Biochemist: The starting design is a 64-residue minibinder against the chi subunit of DNA polymerase III.

Target: MKNATFYLLEHDSKSGELSAHEALACDLAAERWRAGKRVLIVCEDEQQAIRLDEALWQRDPNAFVPHNLAGEGPRHGAPVELAWPQRRGNAPRDLLISLLPQFADFATAFHEVIDFVPYEDSLKQLARDRYKTYRSVGFRLTTATPPTH

Starting design: SHYEELKKLFKKNPVLVEKFKKHADKYDDKVLSLFAKYLFDLDGKEPPSSMEESVKIVKELLAQ

Modelled complex:
């Protein structure tokens, strides 16, 4: 069974250089790594991946997660890899966290996918389109709210 | 020795080490030992059994 979870953002407050859903993606990746999972975060482009890479290095010590940008790590990659469509590792991973505006066809290779509904109304239609596509390709869909701190 | 192995791993992974080193002043001993474990795992090797040994080695290598 393939599962896709859409996190409903309840605000768009930035965390440093990160948008709310970008910061949530980093938190979820760290959580899943602590649970023994290998994670791919796919960004829209290299610049977004670089911003997330820097943010993951700057995290509070209790939130540290081993990670690398695609192409910078060893052959088997870090437990968390930051990629974009033009540069992704081929190593199998337990979880895809997608920051892409459109559904990515490679998402069908993952049994678990995390996606987001941004707070900004203008972006919600793209999220609805992705939701429909996940369903059409066989994902069971769930919505969730971000954990509070 | 774990020191010699981790020294080799630092050399094999210069980009990861450079990025870790840039932020190392903010990291506590737990994170230093996690970084050591991460590098050992990449090469399929076992880290020191003691957190204190891992931390000591990482601190020595970062100071070079």
């Amino acid at each position: 069974m393939k599962n896709a979870t859409f996190y409903l953002l309840e605000h768009d407050s930035k965390s440093g250089e990160l948008s709310a859903h970008e910061a949530l993606a980093c938190d979820l990746a760290a959580e899943r790594w602590r649970a023994g999972k290998r994670v791919l975060i796919v960004c829209e482009d290299e610049q977004q991946a670089i911003r997330l890479d820097e943010a993951l290095w700057q995290r509070d010590p209790n939130a540290f997660v081993p990670h690398n940008l695609a192409g910078e790590g060893p052959r088997h990659g870090a437990p968390v890899e930051l990629a974009w469509p033009q540069r992704r590792g081929n190593a199998p991973r337990d979880l895809l966290i997608s920051l892409l505006p459109q559904f990515a066809d490679f998402a069908t290779a993952f049994h678990e996918v995390i996606d987001f509904v941004p707070y900004e109304d203008s972006l919600k239609q793209l999220a609805r389109d992705r939701y429909k596509t996940y369903r059409s390709v066989g994902f069971r869909l769930t919505t969730a709210t971000p954990p509070t701190h | 020795s774990h020191y010699e192995e981790l020294k080799k791993l630092f050399k094999k992974n210069p980009v990861l080490v450079e990025k870790f080193k840039k932020h190392a002043d903010k990291y506590d001993d737990k994170v230093l030992s996690l970084f050591a474990k991460y590098l050992f795992d990449l090469d399929g090797k076992e880290p020191p059994s003691s957190m204190e040994e891992s931390v000591k080695i990482v601190k020595e290598l970062l100071a070079q």

How does it sit?

Structural biologist: Its second helix lies against target W57, with binder K19 and K22 pairing with nearby acidic residues. The following loop and third helix cover target loops around P61, F64, P66 and P74. All structures and binding outcomes here are computed, not measured.

Biochemist: Does the binder edit Y38→F weaken or strengthen its grip?

Structural biologist: It greatly strengthens the predicted grip and becomes the current lead. This third-helix ring still meets target P66, A78 and P79 and adds H67, while binder L16 reaches target W57. The largely nonpolar patch probably suits a ring without a hydroxyl.

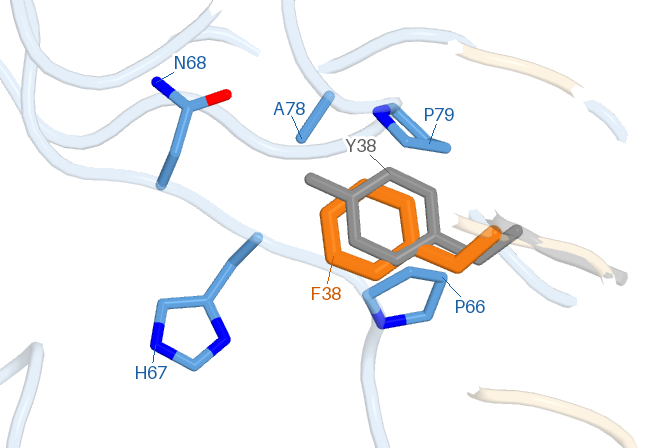
Y38→F, with the old side chain gray, the new one orange, and target P66, H67, A78 and P79 blue. The close-ups each come from a single predicted structure, whose polar contacts are dashed; the description keeps to bonds found in a majority of the models.

Biochemist: Evaluate F38→R: better binder, worse or equivalent?

Structural biologist: A far worse binder, as modelled, so F38 stays. No reliable bound arrangement emerges. A flexible, charged side chain is presumably a poor substitute for a ring among prolines and alanine.

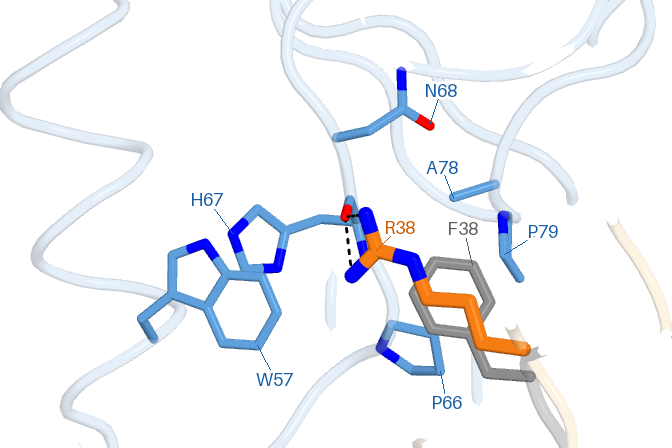
F38→R beside target P66, H67, A78 and P79.

Biochemist: What does K19→L do to the strength of the complex?

Structural biologist: It is predicted to weaken it sharply, and is dropped. Lysine forms salt bridges with target D53 and E72 and rests against W57. Leucine cannot pair with those acids, which may be why the variant has no dependable placement.

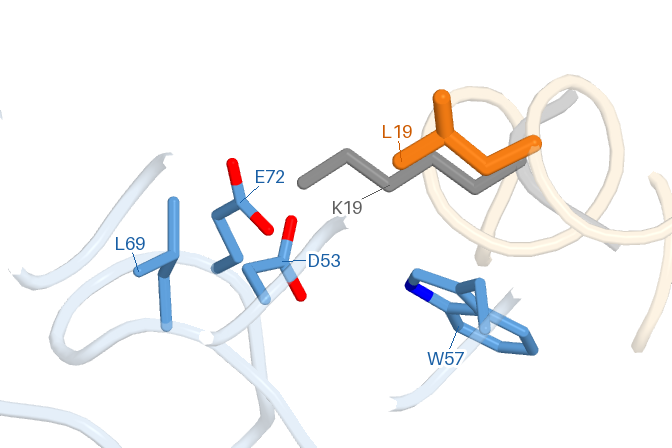
K19→L laid onto the earlier design's pose, near target D53, W57 and E72.

Biochemist: If K19→E were made, would binding suffer?

Structural biologist: Yes, predicted binding suffers badly, so K19 remains. How this variant sits is uncertain, but a negative charge between target D53 and E72 would likely turn attraction into repulsion.

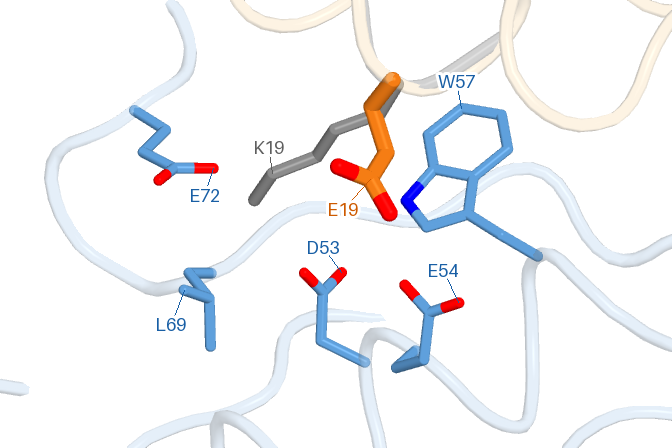
K19→E superimposed on the earlier design's pose, near target D53, E54, W57 and E72.

Biochemist: Does N13→Y make the binder less effective?

Structural biologist: No, it is predicted to be more effective, and the edit joins the current lead. The loop asparagine has no consistent target contact, whereas tyrosine lies against target P74. Aromatic rings pair well with proline, which plausibly outweighs binder L16 losing touch with target W57.

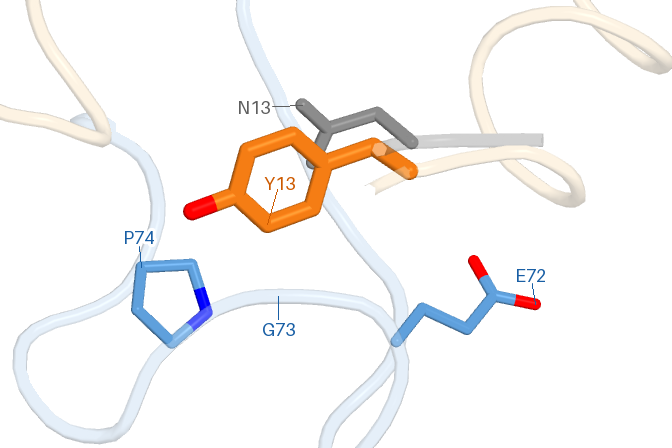
N13→Y beside target E72, G73 and P74.

Biochemist: Is the K19→R variant predicted to improve on the current lead?

Structural biologist: No, it is a large step backward, with no trustworthy docked position. Arginine keeps the positive charge, so charge alone seems insufficient beside target D53 and E72. Lysine stays.

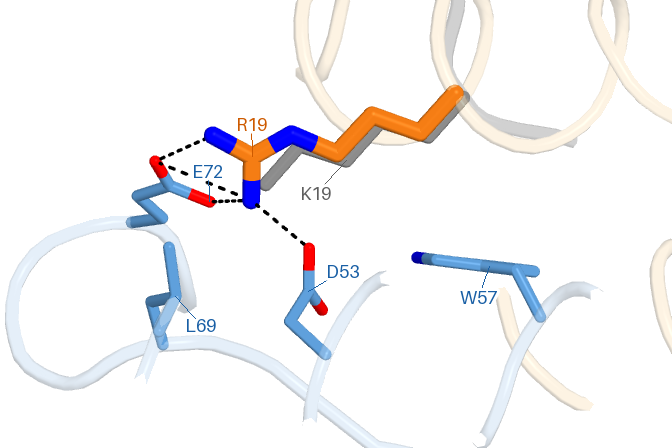
K19→R beside target D53, W57, L69 and E72.

Biochemist: Does L34→D weaken or strengthen the grip?

Structural biologist: It strengthens the modelled grip and is carried forward. Both side chains touch target F64 from the third helix. Elsewhere, binder Y27 gains contact with target P61, and binder D28 gains a backbone hydrogen bond to P61 and a hydrogen bond to target N62. Binder F38 loses target H67. The benefit may come from the binder's loop settling differently, since aspartate itself gains no partner.

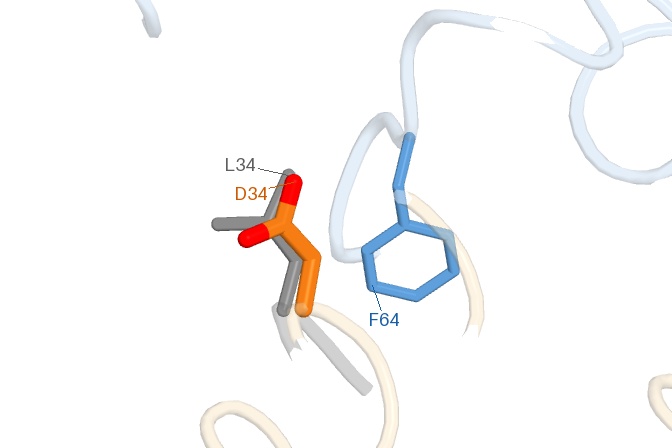
L34→D beside target F64.

Biochemist: Evaluate F35→Y: better, worse or equivalent?

Structural biologist: A worse binder in the prediction, so F35 stays. Either ring on the third helix meets target W57 and F64, and binder L16 even gains target E72. The contacts don't explain the decline, though burying a hydroxyl could be costly.

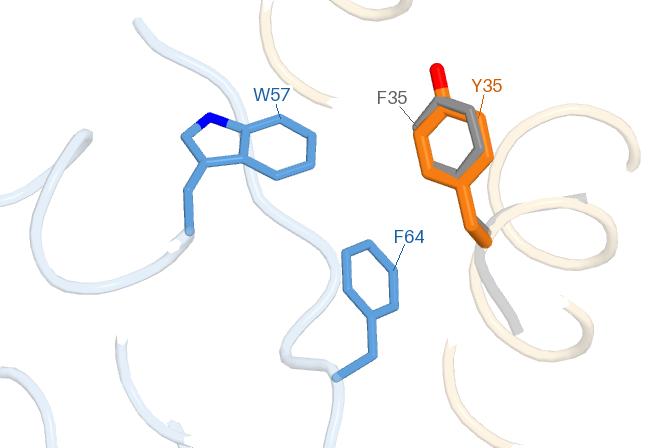
F35→Y beside target W57 and F64.

Biochemist: What does V15→I do to the strength of the complex?

Structural biologist: Nothing notable is predicted, and the current lead keeps valine. Both residues lean on target E72 from the second helix, and the extra carbon finds no new partner.

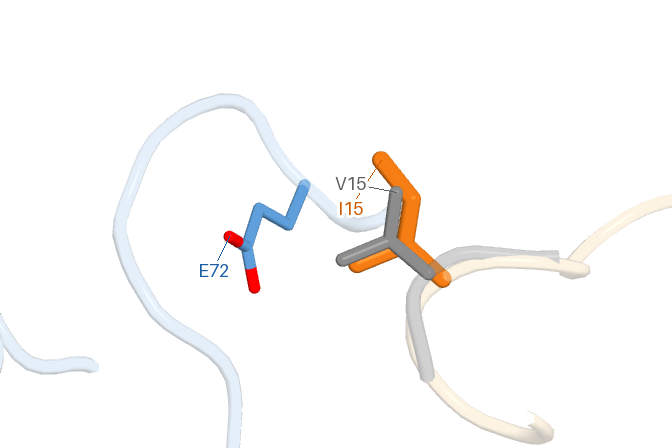
V15→I beside target E72.

Biochemist: Would binding suffer with L42→E?

Structural biologist: Yes, computed binding suffers greatly, so leucine remains. On the third helix, it touches target P74 and makes a backbone hydrogen bond to H76. Glutamate keeps the P74 contact and forms a salt bridge with target R38, but loses that hydrogen bond. The new pairing apparently cannot repay this loss and the cost of a charge against proline.

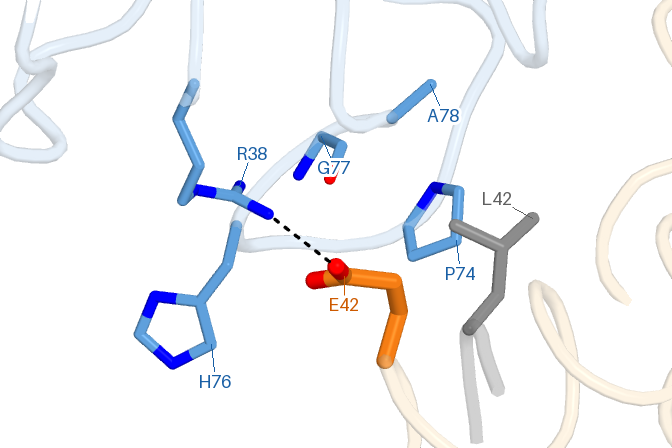
L42→E beside target R38, P74 and H76.

Biochemist: Does H23→I render the binder less effective?

Structural biologist: Yes, far less effective by prediction, and it is set aside. Isoleucine still meets target W57 and Q58 from the second helix but cannot make histidine's hydrogen bond to E54. Binder K22 also loses its salt bridge to E54, and binder D28 loses its backbone bond to target P61 and its packing against N62. Histidine may steady this whole polar network.

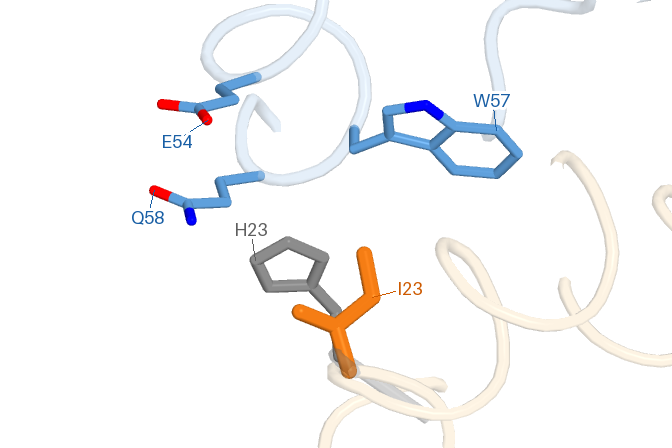
H23→I beside target E54, W57 and Q58.

Biochemist: Is K19→N expected to improve on the current lead?

Structural biologist: No, it is a big predicted setback, and is not kept. The binding arrangement is unresolved. Asparagine is polar but short and neutral, so it probably cannot replace lysine's bridges to target D53 and E72.

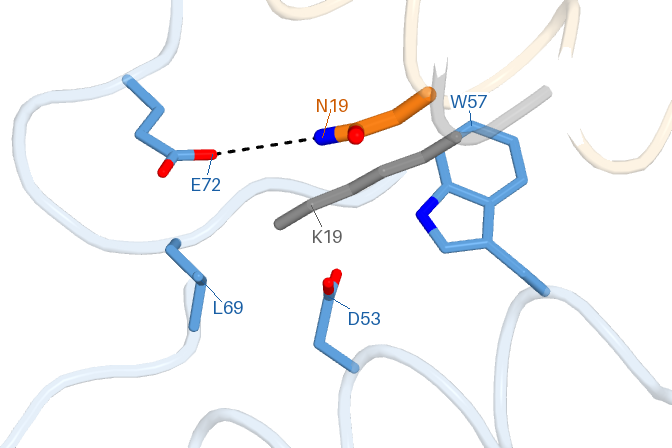
K19→N beside target D53, W57, L69 and E72.

Biochemist: Does F20→W loosen or tighten the grip?

Structural biologist: It loosens the predicted grip severely, so F20 stays. Phenylalanine on the second helix sits against target W57, while the variant cannot be placed reliably. The larger ring may not fit.

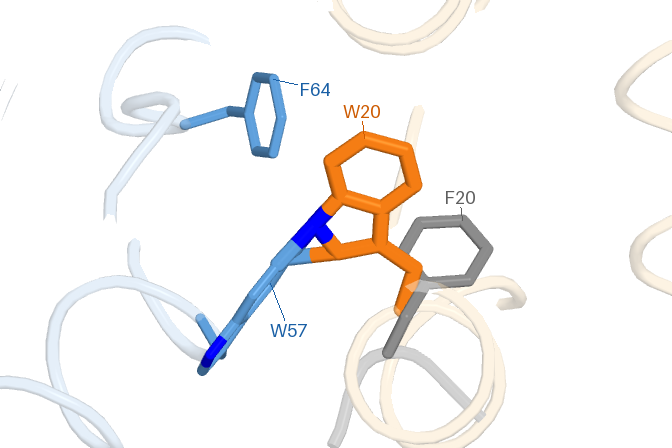
F20→W beside target W57 and F64.

Biochemist: Is F35→R better, worse or equivalent?

Structural biologist: Far worse in modelled binding, leaving the current lead unchanged. Arginine still touches target W57 and F64 and adds a hydrogen bond to the backbone of L56. Target P61 gains binder V31 but loses binder Y27 and its backbone bond with D28, and binder L16 leaves target N68. As with tyrosine, a polar group seems unwelcome beside these aromatic rings.

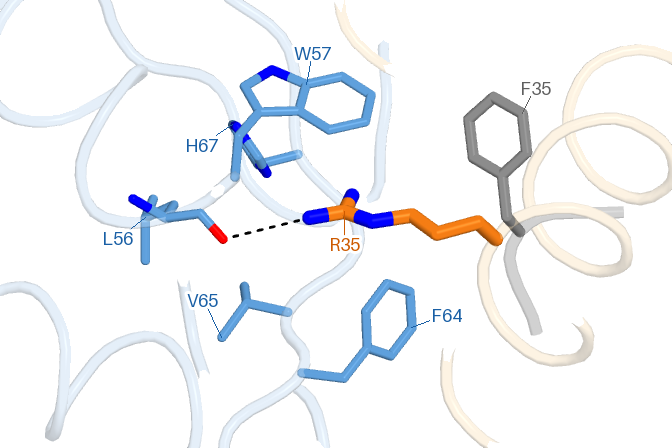
F35→R beside target L56, W57 and F64.

Biochemist: What does K19→R do to the complex now that the current lead carries D34?

Structural biologist: It again greatly weakens predicted binding, so lysine is retained. Here arginine keeps the salt bridges to target D53 and E72 and the W57 contact. However, binder L16 loses target N68, and binder L42 loses its backbone bond to target H76. The bulkier tip may disturb the surrounding fit.

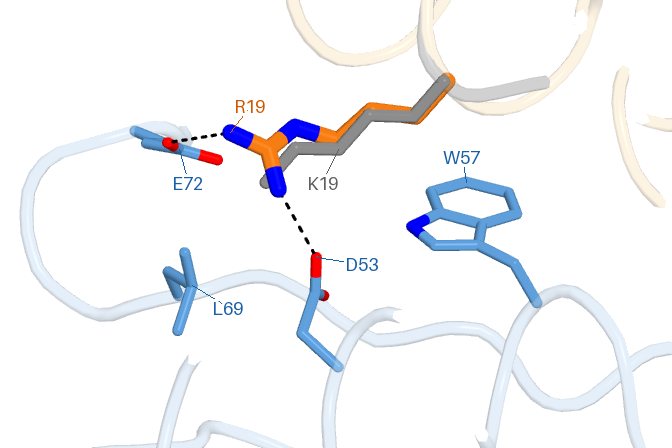
K19→R with target D53, W57, L69 and E72.

Biochemist: If L16→R were made, would binding suffer?

Structural biologist: Yes, it is expected to suffer, and leucine stays. This second-helix position trades target N68 for contacts with W57 and E72 and hydrogen bonds to the backbones of E72 and G73. Meanwhile binder V15 loses target E72, binder F38 loses target P79, and binder L42 loses its bond to target H76. Those losses plausibly outweigh the local gains.

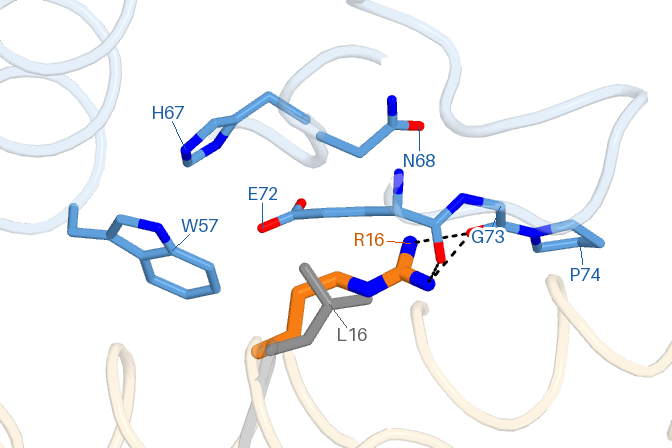
L16→R beside target W57, N68, E72 and G73.

Biochemist: Which variant ranks best overall?

Structural biologist: The one carrying N13→Y + L34→D + Y38→F. It is predicted to bind far better than the start, with a confidently modelled interface.

Its sequence: SHYEELKKLFKKYPVLVEKFKKHADKYDDKVLSDFAKFLFDLDGKEPPSSMEESVKIVKELLAQ

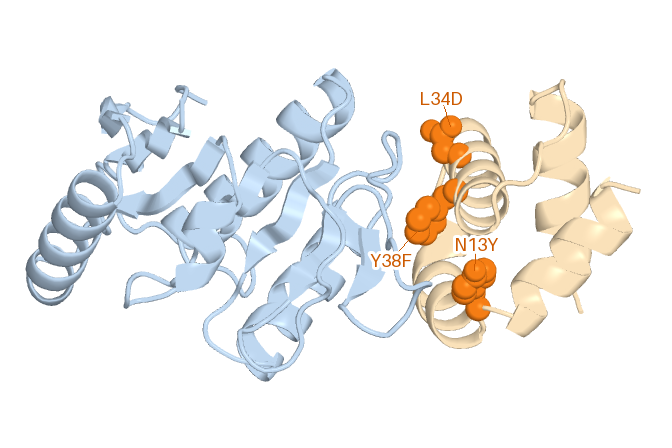
The whole final complex, with the target pale blue, the binder pale orange and side chains that differ from the start as orange spheres.

Biochemist: What does this target want from a binder?

Structural biologist: Along its acidic edge, the predictions favor lysine specifically at binder position 19, bridging target D53 and E72, with binder K22 and H23 engaging target E54. Around target W57 and F64, they favor phenylalanine at binder positions 20 and 35. For the target's proline-rich loops, they favor binder F38 against P66 and P79, and binder Y13 and L42 against P74. Aspartate is preferred to leucine at 34, perhaps because it helps binder Y27 and D28 settle against target P61 and N62.

They disfavor replacing binder K19, even with arginine, losing the hydrogen bond at 23, enlarging the ring at 20, adding polar groups at 35 or 38, and placing arginine at 16 or glutamate at 42. An added salt bridge or hydrogen bond is no assurance of better predicted binding when the neighbouring fit is lost.